# Mutating a minibinder against the glycerol-3-phosphate regulon repressor

The binder covered a largely hydrophobic set of β-strands on the glycerol-3-phosphate regulon repressor, along with neighbouring helices and charged loops. One binder strand paired with the target's backbone on both sides, and two binder helices lay against the adjoining surface.

Target sequence: MDRDDLLVVTNDFMVANLLMEASQCRVIHTGGTVCRENRSCVGESAARSLRHLAIDIAFISASCWGPRGLFTPDEDKVTVKQAVSEVSSKRVLLSDSSKYNRIATFLALPLESFDRVVTDTHLSESARELLSAGSCELVLAG

Starting binder, 85 residues: GSVRLVLRDPSGEEVEATASPNSGLAEDDEDYDGEVEDENAPGAQERAVARAVLRKAFSPKKLPLFLRAFPFLADAKKLTIAYIQ

The predicted pose of the binder on its target:
Amino acid sequence: MDRDDLLVVTNDFMVANLLMEASQCRVIHTGGTVCRENRSCVGESAARSLRHLAIDIAFISASCWGPRGLFTPDEDKVTVKQAVSEVSSKRVLLSDSSKYNRIATFLALPLESFDRVVTDTHLSESARELLSAGSCELVLAG
Amino acid sequence: GSVRLVLRDPSGEEVEATASPNSGLAEDDEDYDGEVEDENAPGAQERAVARAVLRKAFSPKKLPLFLRAFPFLADAKKLTIAYIQ
């Protein structure tokens, strides 16, 4: 099946810039409150821009994740991550193993909401066994 | 450093990509300071993986590999992907 009708939605300025330079796909940037350290946008405005979309697959990153799900100290990130989860058919968690088994104030998304988790090969064997017993598929990259 | 992404679909087939914070754009990089991402910046590794996955979706020759990793997308006439940090 020929497919040249790709749309990428992101809150990340670096991803948006790379796609503008290296692709012909349509790109939507959510806008919102700038988080300079992450080079991205967060907050209710970003979340609102997502809520009218239908997304086939969302790749969601996290600085803290574990068996319960992904956590953040930033409530404005909770809003954006929950919004994209609500409008997506499938969800993939992207985070490295150095961020595994860390928690923060806000549980943004439960791990059960993800179809796949992509992390690196430094994830411990016990963590791999625990996660493999759950509902999401674990993918090791590295 | 770089991250080798291997996605395994339900059939056991693997889709592989190498991800690096400075991969992909380095080929088009003309010495612009703002174009090279610090590997240690928050989210740099995740962005590198997202770039690698998305490049498979953009290339006609590699799109079948992307769809095998996410077979639930096979019937879609359009493909809408999100990356949220």

All structures and effects on binding came from computational prediction, not measurement. Each mutant was made from, and compared with, the best design up to that point, called the reference.

## P42R

Mutant P42R was predicted to be a compromised binder. The loop proline had only grazed target E37 and N38, and with arginine the binder could not be placed reliably. Proline may have helped by restricting the loop's shape. The starting design remained the reference.

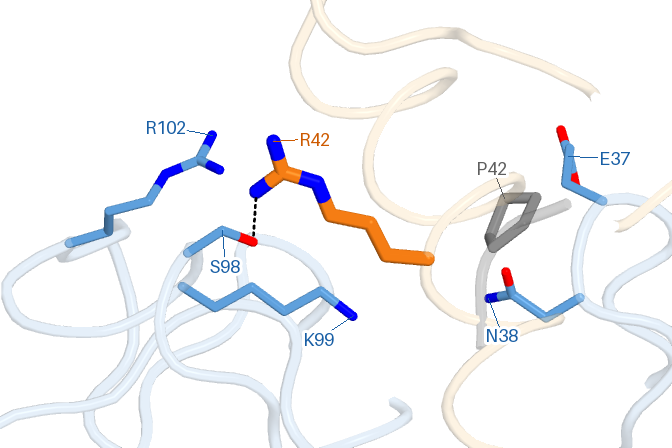
P42R near target E37, N38 and K99, with the old side chain gray, the new one orange and target residues blue. Only one of the repeated predictions is pictured each time, with dashes for its possible hydrogen bonds; a bond that most other predictions lack is treated as absent in the text.

## L63R + F70M

With the reference as the baseline, L63R + F70M lowered predicted affinity. In the binder's second helix, L63 had rested against target R3, and F70 against target I57, F59, V92 and R116. No dependable complex emerged, and neither mutation could be blamed individually. The pair was set aside.

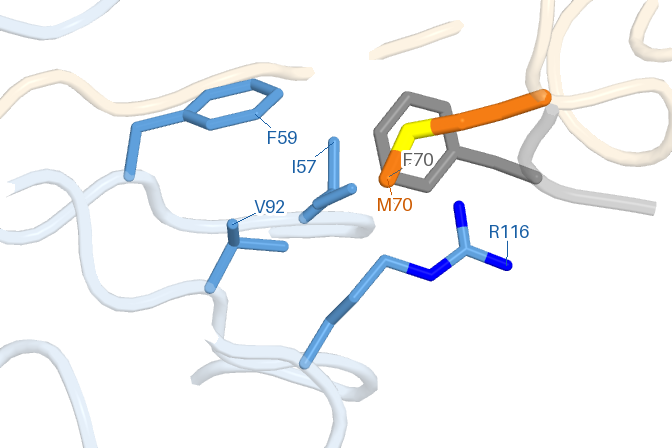
F70M beside target I57, F59, V92 and R116.

## T80Y

T80Y came out worse than the reference in prediction. T80, in the binder's pairing strand, had touched target L7 and I55 while hydrogen-bonding to the backbone of target D56. The mutant's placement was uncertain, perhaps because a bulky ring fitted poorly where a compact, strand-favoring threonine had been. T80 stayed.

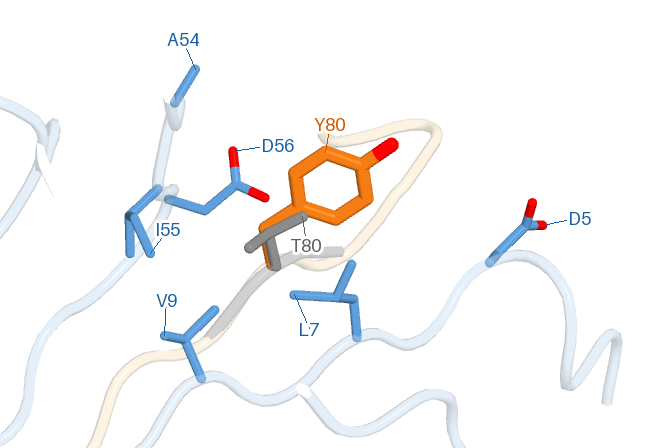
T80Y among target L7, I55 and D56.

## D31E + F58L + L63R

Mutant D31E + F58L + L63R behaved as an improved binder in the modelling. In the binder's first helix, L58 kept the phenylalanine's contacts with target L6, S23 and C25 but gave up V8 and L19. Binder R63 lay near the like-charged target R3, and loop position 31 had no consistent partner before or after.

Elsewhere, binder E37 reached target M14 and binder R47 hydrogen-bonded to the backbone of target N38, while binder F66 left target F59. These mixed changes did not clearly explain the gain. All three mutations were carried forward.

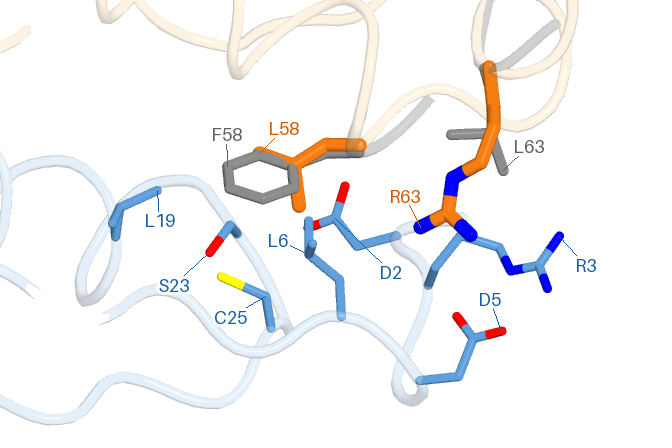
F58L and L63R with target R3, D5, L6, L19, S23 and C25.

## Q45R

Relative to the reference, Q45R raised predicted affinity. The glutamine, in the binder's first helix, had made no lasting contact, whereas arginine formed a salt bridge with target D96. A positive charge plausibly suited this spot because binder E46 also lay near that aspartate. Q45R joined the reference.

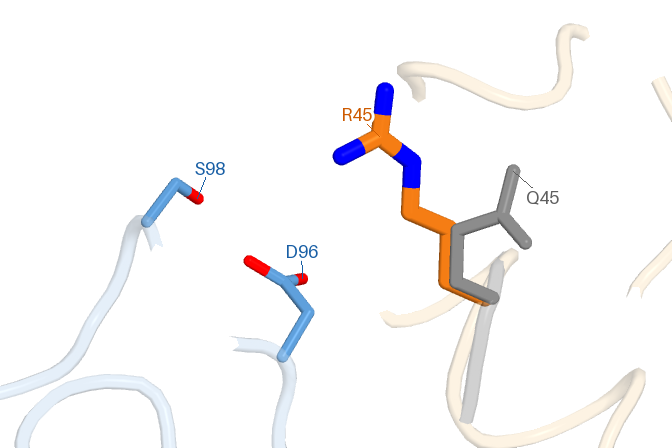
Q45R beside target D96 and S98.

## D33S + K56M + F70M

For D33S + K56M + F70M, the computed result was better than the reference. Binder positions 33 and 56 had no consistent target contact in either form. M70 retained the ring's contacts with target I57 and R116 but not F59, and binder R63 gained a hydrogen bond to the backbone of target D5.

All three were kept, though none could be credited alone. The reference now held both L63R and F70M, which had fared worse in the starting design, so their effect appeared to depend on the surrounding sequence.

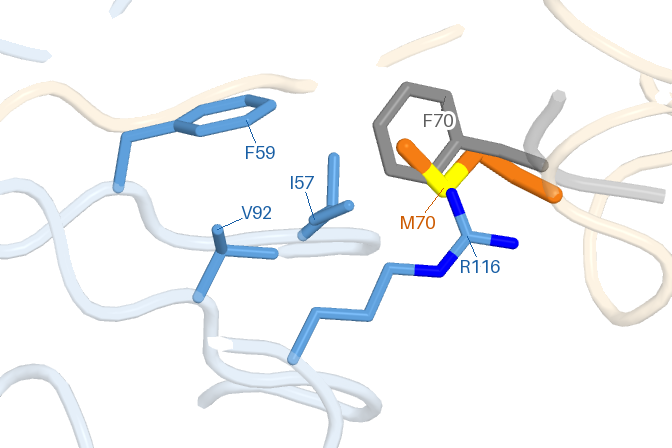
F70M with target I57, F59, V92 and R116.

## M70K

Mutant M70K was modelled as a severely compromised binder. Methionine had lain against target I57 and R116; lysine lost the first and only brushed the second. Binder I81 also lost target I57. The likely cause was a positive charge placed between a hydrophobic side chain and an arginine. M70 stayed.

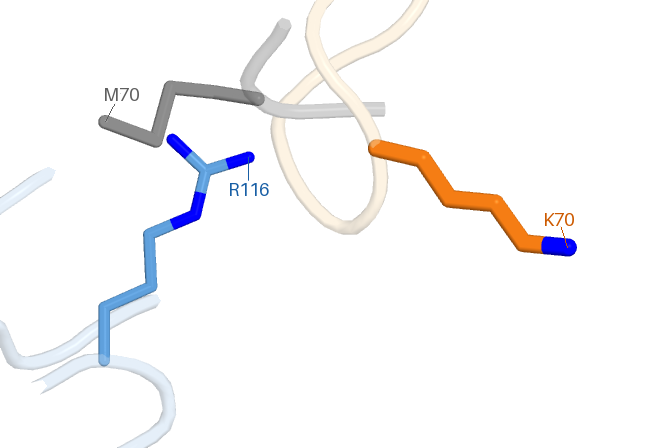
M70K near target R116, with the old binder laid onto the new pose.

## F72M

F72M kept predicted affinity at about the reference level. The loop phenylalanine had touched target I57 and K90, while methionine reached only K90. The ring therefore seemed dispensable here, but the mutation was not adopted.

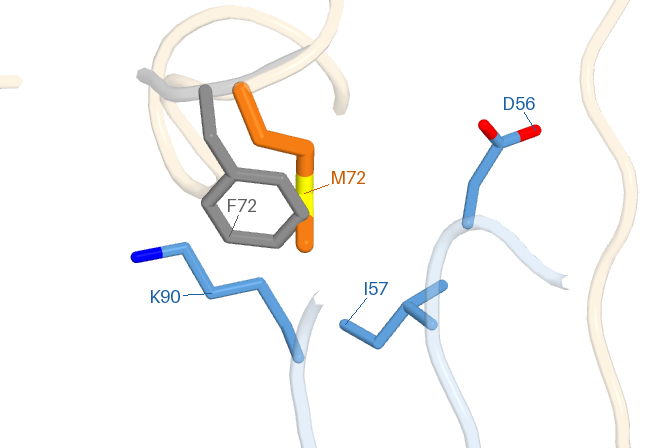
F72M beside target D56, I57 and K90.

## R45K + Q85K

Against the reference, R45K + Q85K was computed to be worse. Binder K45 still touched target D96 and hydrogen-bonded to target H122, but the salt bridge was gone. At the binder's C-terminus, K85 traded glutamine's hydrogen bond to target S61 for bonds to target N38.

Binder R47 also lost its salt bridge with target D12, although binder E37 gained one with target R39. Losing the pairings with both aspartates may have outweighed the gains. Neither mutation was kept.

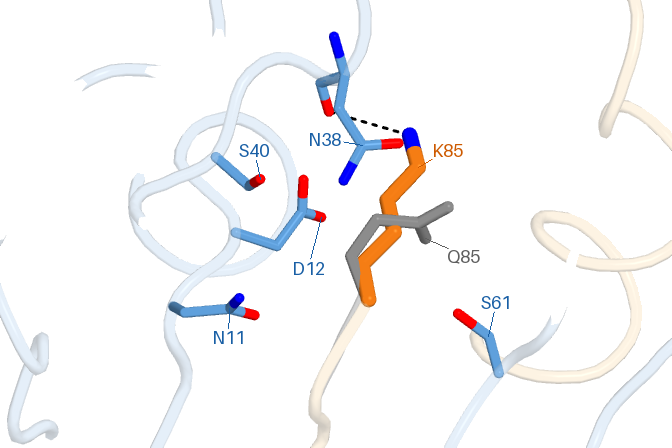
Q85K among target N11, D12, N38, S40 and S61.

## L79A

Mutant L79A behaved as a weaker binder in prediction. Alanine preserved the strand's backbone hydrogen bonds to target D5 and L7 but lost leucine's packing against target L6 and D56. This suggested that the side chain contributed beyond the backbone pairing, and L79 was retained.

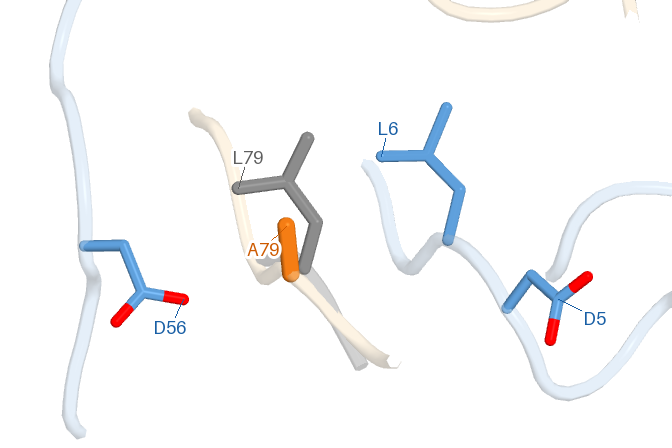
L79A beside target D5, L6 and D56.

## N22R + P71G

With the reference as the baseline, N22R + P71G increased modelled affinity. Both lay in binder loops. Position 22 had no regular target contact either way, and glycine gave up proline's glancing touch on target R116. Nearby, binder F66 gained target I57 and binder L73 lost target D56.

A more flexible loop may have let the second helix settle differently, but the contacts did not establish a cause. Both mutations were carried forward.

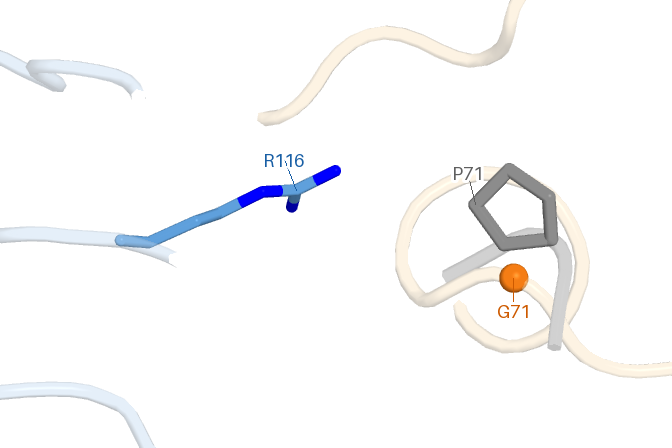
P71G near target R116.

## A26E + R45Y + Y83L

A26E + R45Y + Y83L came out about equivalent to the reference in prediction. Binder loop position 26 remained without a stable partner. Where R45 had touched target D96, Y45 spread across target S95, D96, T119 and D120 and hydrogen-bonded to nearby target backbone.

In the pairing strand, L83 kept its backbone bonds and target F59, gained target V8, and lost target D12, V15 and L94. Gains at one site may have offset losses at the other, although neither was tested alone. The reference was unchanged.

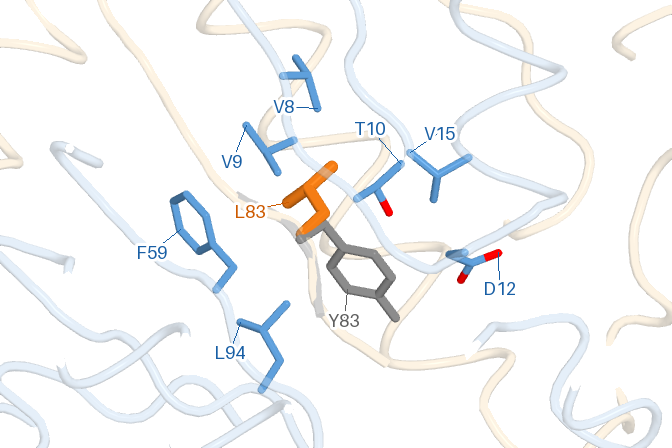
Y83L among target V8, D12, V15, F59 and L94.

## L5N + R47S + I84K

Mutant L5N + R47S + I84K was predicted to be a far poorer binder, with no trustworthy bound arrangement. Binder L5 had only skimmed the target. Binder R47 had formed a salt bridge with target D12 and lain along M14 and V15, while binder I84 had nestled against target N11, L50, V80 and V84.

Putting a charge into that mostly hydrophobic site and removing the salt bridge were both plausible causes. All three mutations were discarded.

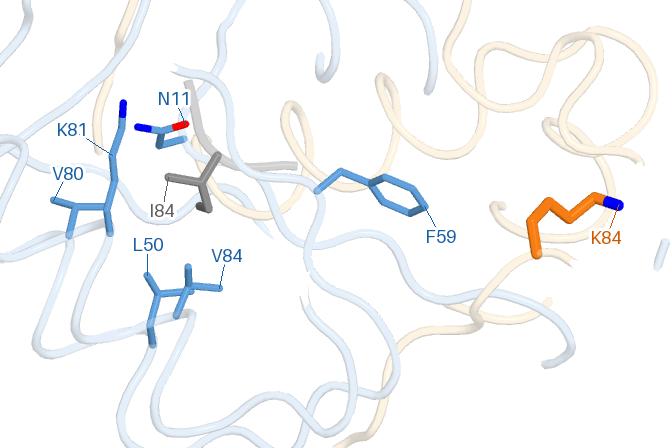
I84K near target N11, L50, V80 and V84, with the mutant laid onto the earlier design's pose.

## A48L

Compared with the reference, A48L raised computed affinity. Neither residue at this first-helix position made persistent contact with the target, so the interface did not explain the result. Leucine may have improved packing within the binder. A48L entered the reference.

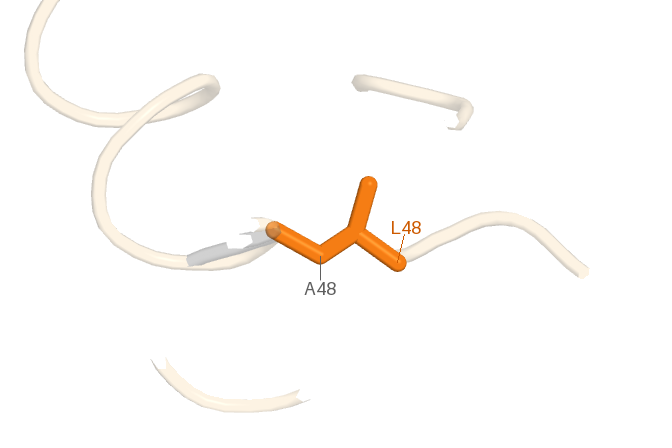
A48L, with no target residue close enough to be drawn.

## L58F + M70F

For L58F + M70F, predicted binding roughly matched the reference. Restoring the starting phenylalanines broadened both contacts: binder F58 added target L19 and S23 to L6 and C25, and binder F70 added target F59, K90, V92 and R116 to I57. The wider coverage brought no evident benefit, so L58 and M70 stayed.

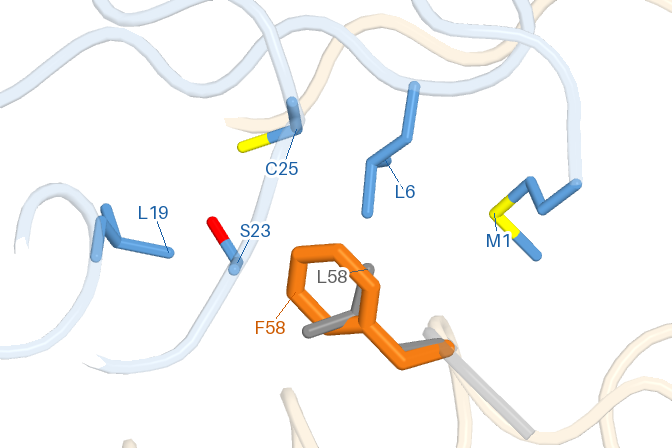
L58F beside target L6, L19, S23 and C25.

## R51P

Mutant R51P behaved as a badly compromised binder in the modelling. The arginine had leaned against target L18 from within the binder's first helix, and the mutant could not be positioned with confidence. Proline lacks the backbone amide hydrogen that a helix relies on, so disruption of the helix probably mattered more than the lost contact. R51 stayed.

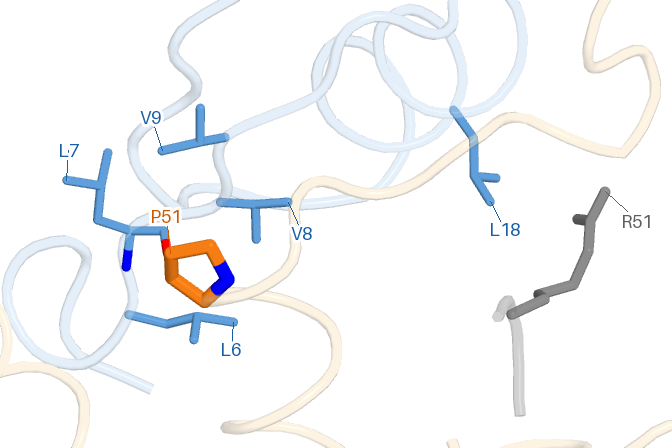
R51P near target V8 and L18, with the mutant laid onto the earlier design's pose.

## R51N + A82V + Q85E

With the reference as the baseline, R51N + A82V + Q85E sharply lowered predicted affinity. Binder N51 no longer reached target L18. V82 preserved the strand pairing and added target V84, while E85 lost the hydrogen bond to target S61 and brought a negative charge near target D12.

In a binder loop, Y32 lost its packing against target E21, and E35 parted from target M14 and R39. Charge repulsion, crowding at position 82 and the loss of R51 could each have contributed. None of the mutations was kept.

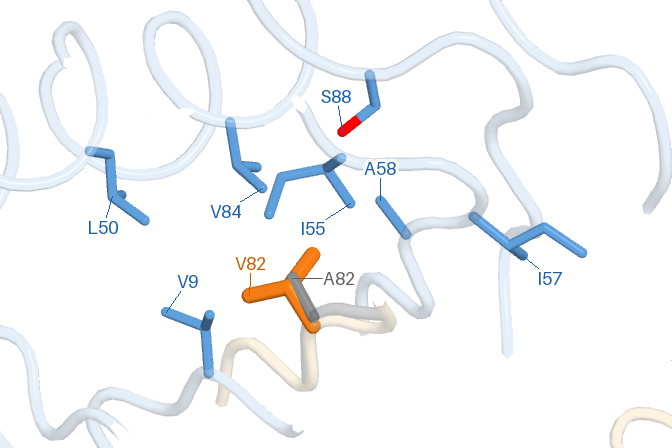
A82V among target V9, I55, A58 and V84.

## The final design

The best design was the reference established by A48L, predicted to bind far better than the start and modelled with a confident interface. It carried N22R + D31E + D33S + Q45R + A48L + K56M + F58L + L63R + F70M + P71G.

Final sequence: GSVRLVLRDPSGEEVEATASPRSGLAEDDEEYSGEVEDENAPGARERLVARAVLRMALSPKKRPLFLRAMGFLADAKKLTIAYIQ

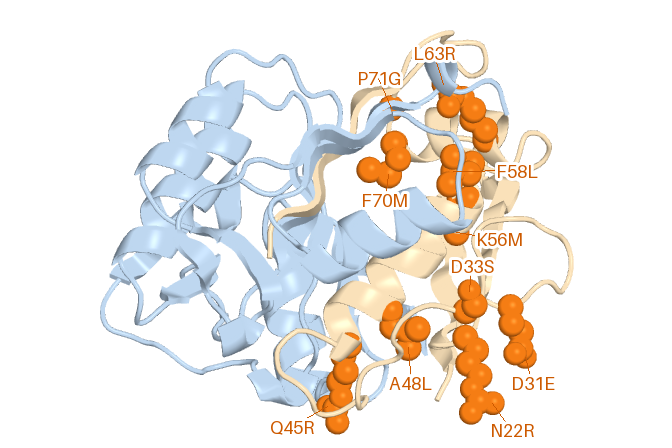
The whole final complex, with the target pale blue, the binder pale orange and side chains that differ from the start as orange spheres.

## What this target wanted from a binder

The predictions favored an intact strand at binder positions 79–84, paired with target D5, L7 and V9 on one side and D56, I57, F59 and S61 on the other. Leucine was preferred to alanine at 79, and threonine to tyrosine at 80. Binder I81, A82, Y83 and I84 supplied hydrophobic packing, and neutral Q85 hydrogen-bonded to target S61.

Along the first helix, the favored design paired binder R45 with target D96 and binder R47 with target D12, and rested binder R51 against target L18. Of the two salt bridges, only the one at 45 was supported by a single mutation, and tyrosine there was tolerated in combination. Binder positions 58, 70 and 72 suited hydrophobic side chains but did not need aromatic rings. Several retained mutations made no direct contact, suggesting that the binder's own structure also mattered.

The clearest things to avoid, by predicted binding, were lysine at binder position 70 and proline at 51. On evidence from combined mutations only, the predictions also disfavored a charge at 84, either charge at 85, lysine at 45, and short polar replacements for R47 and R51.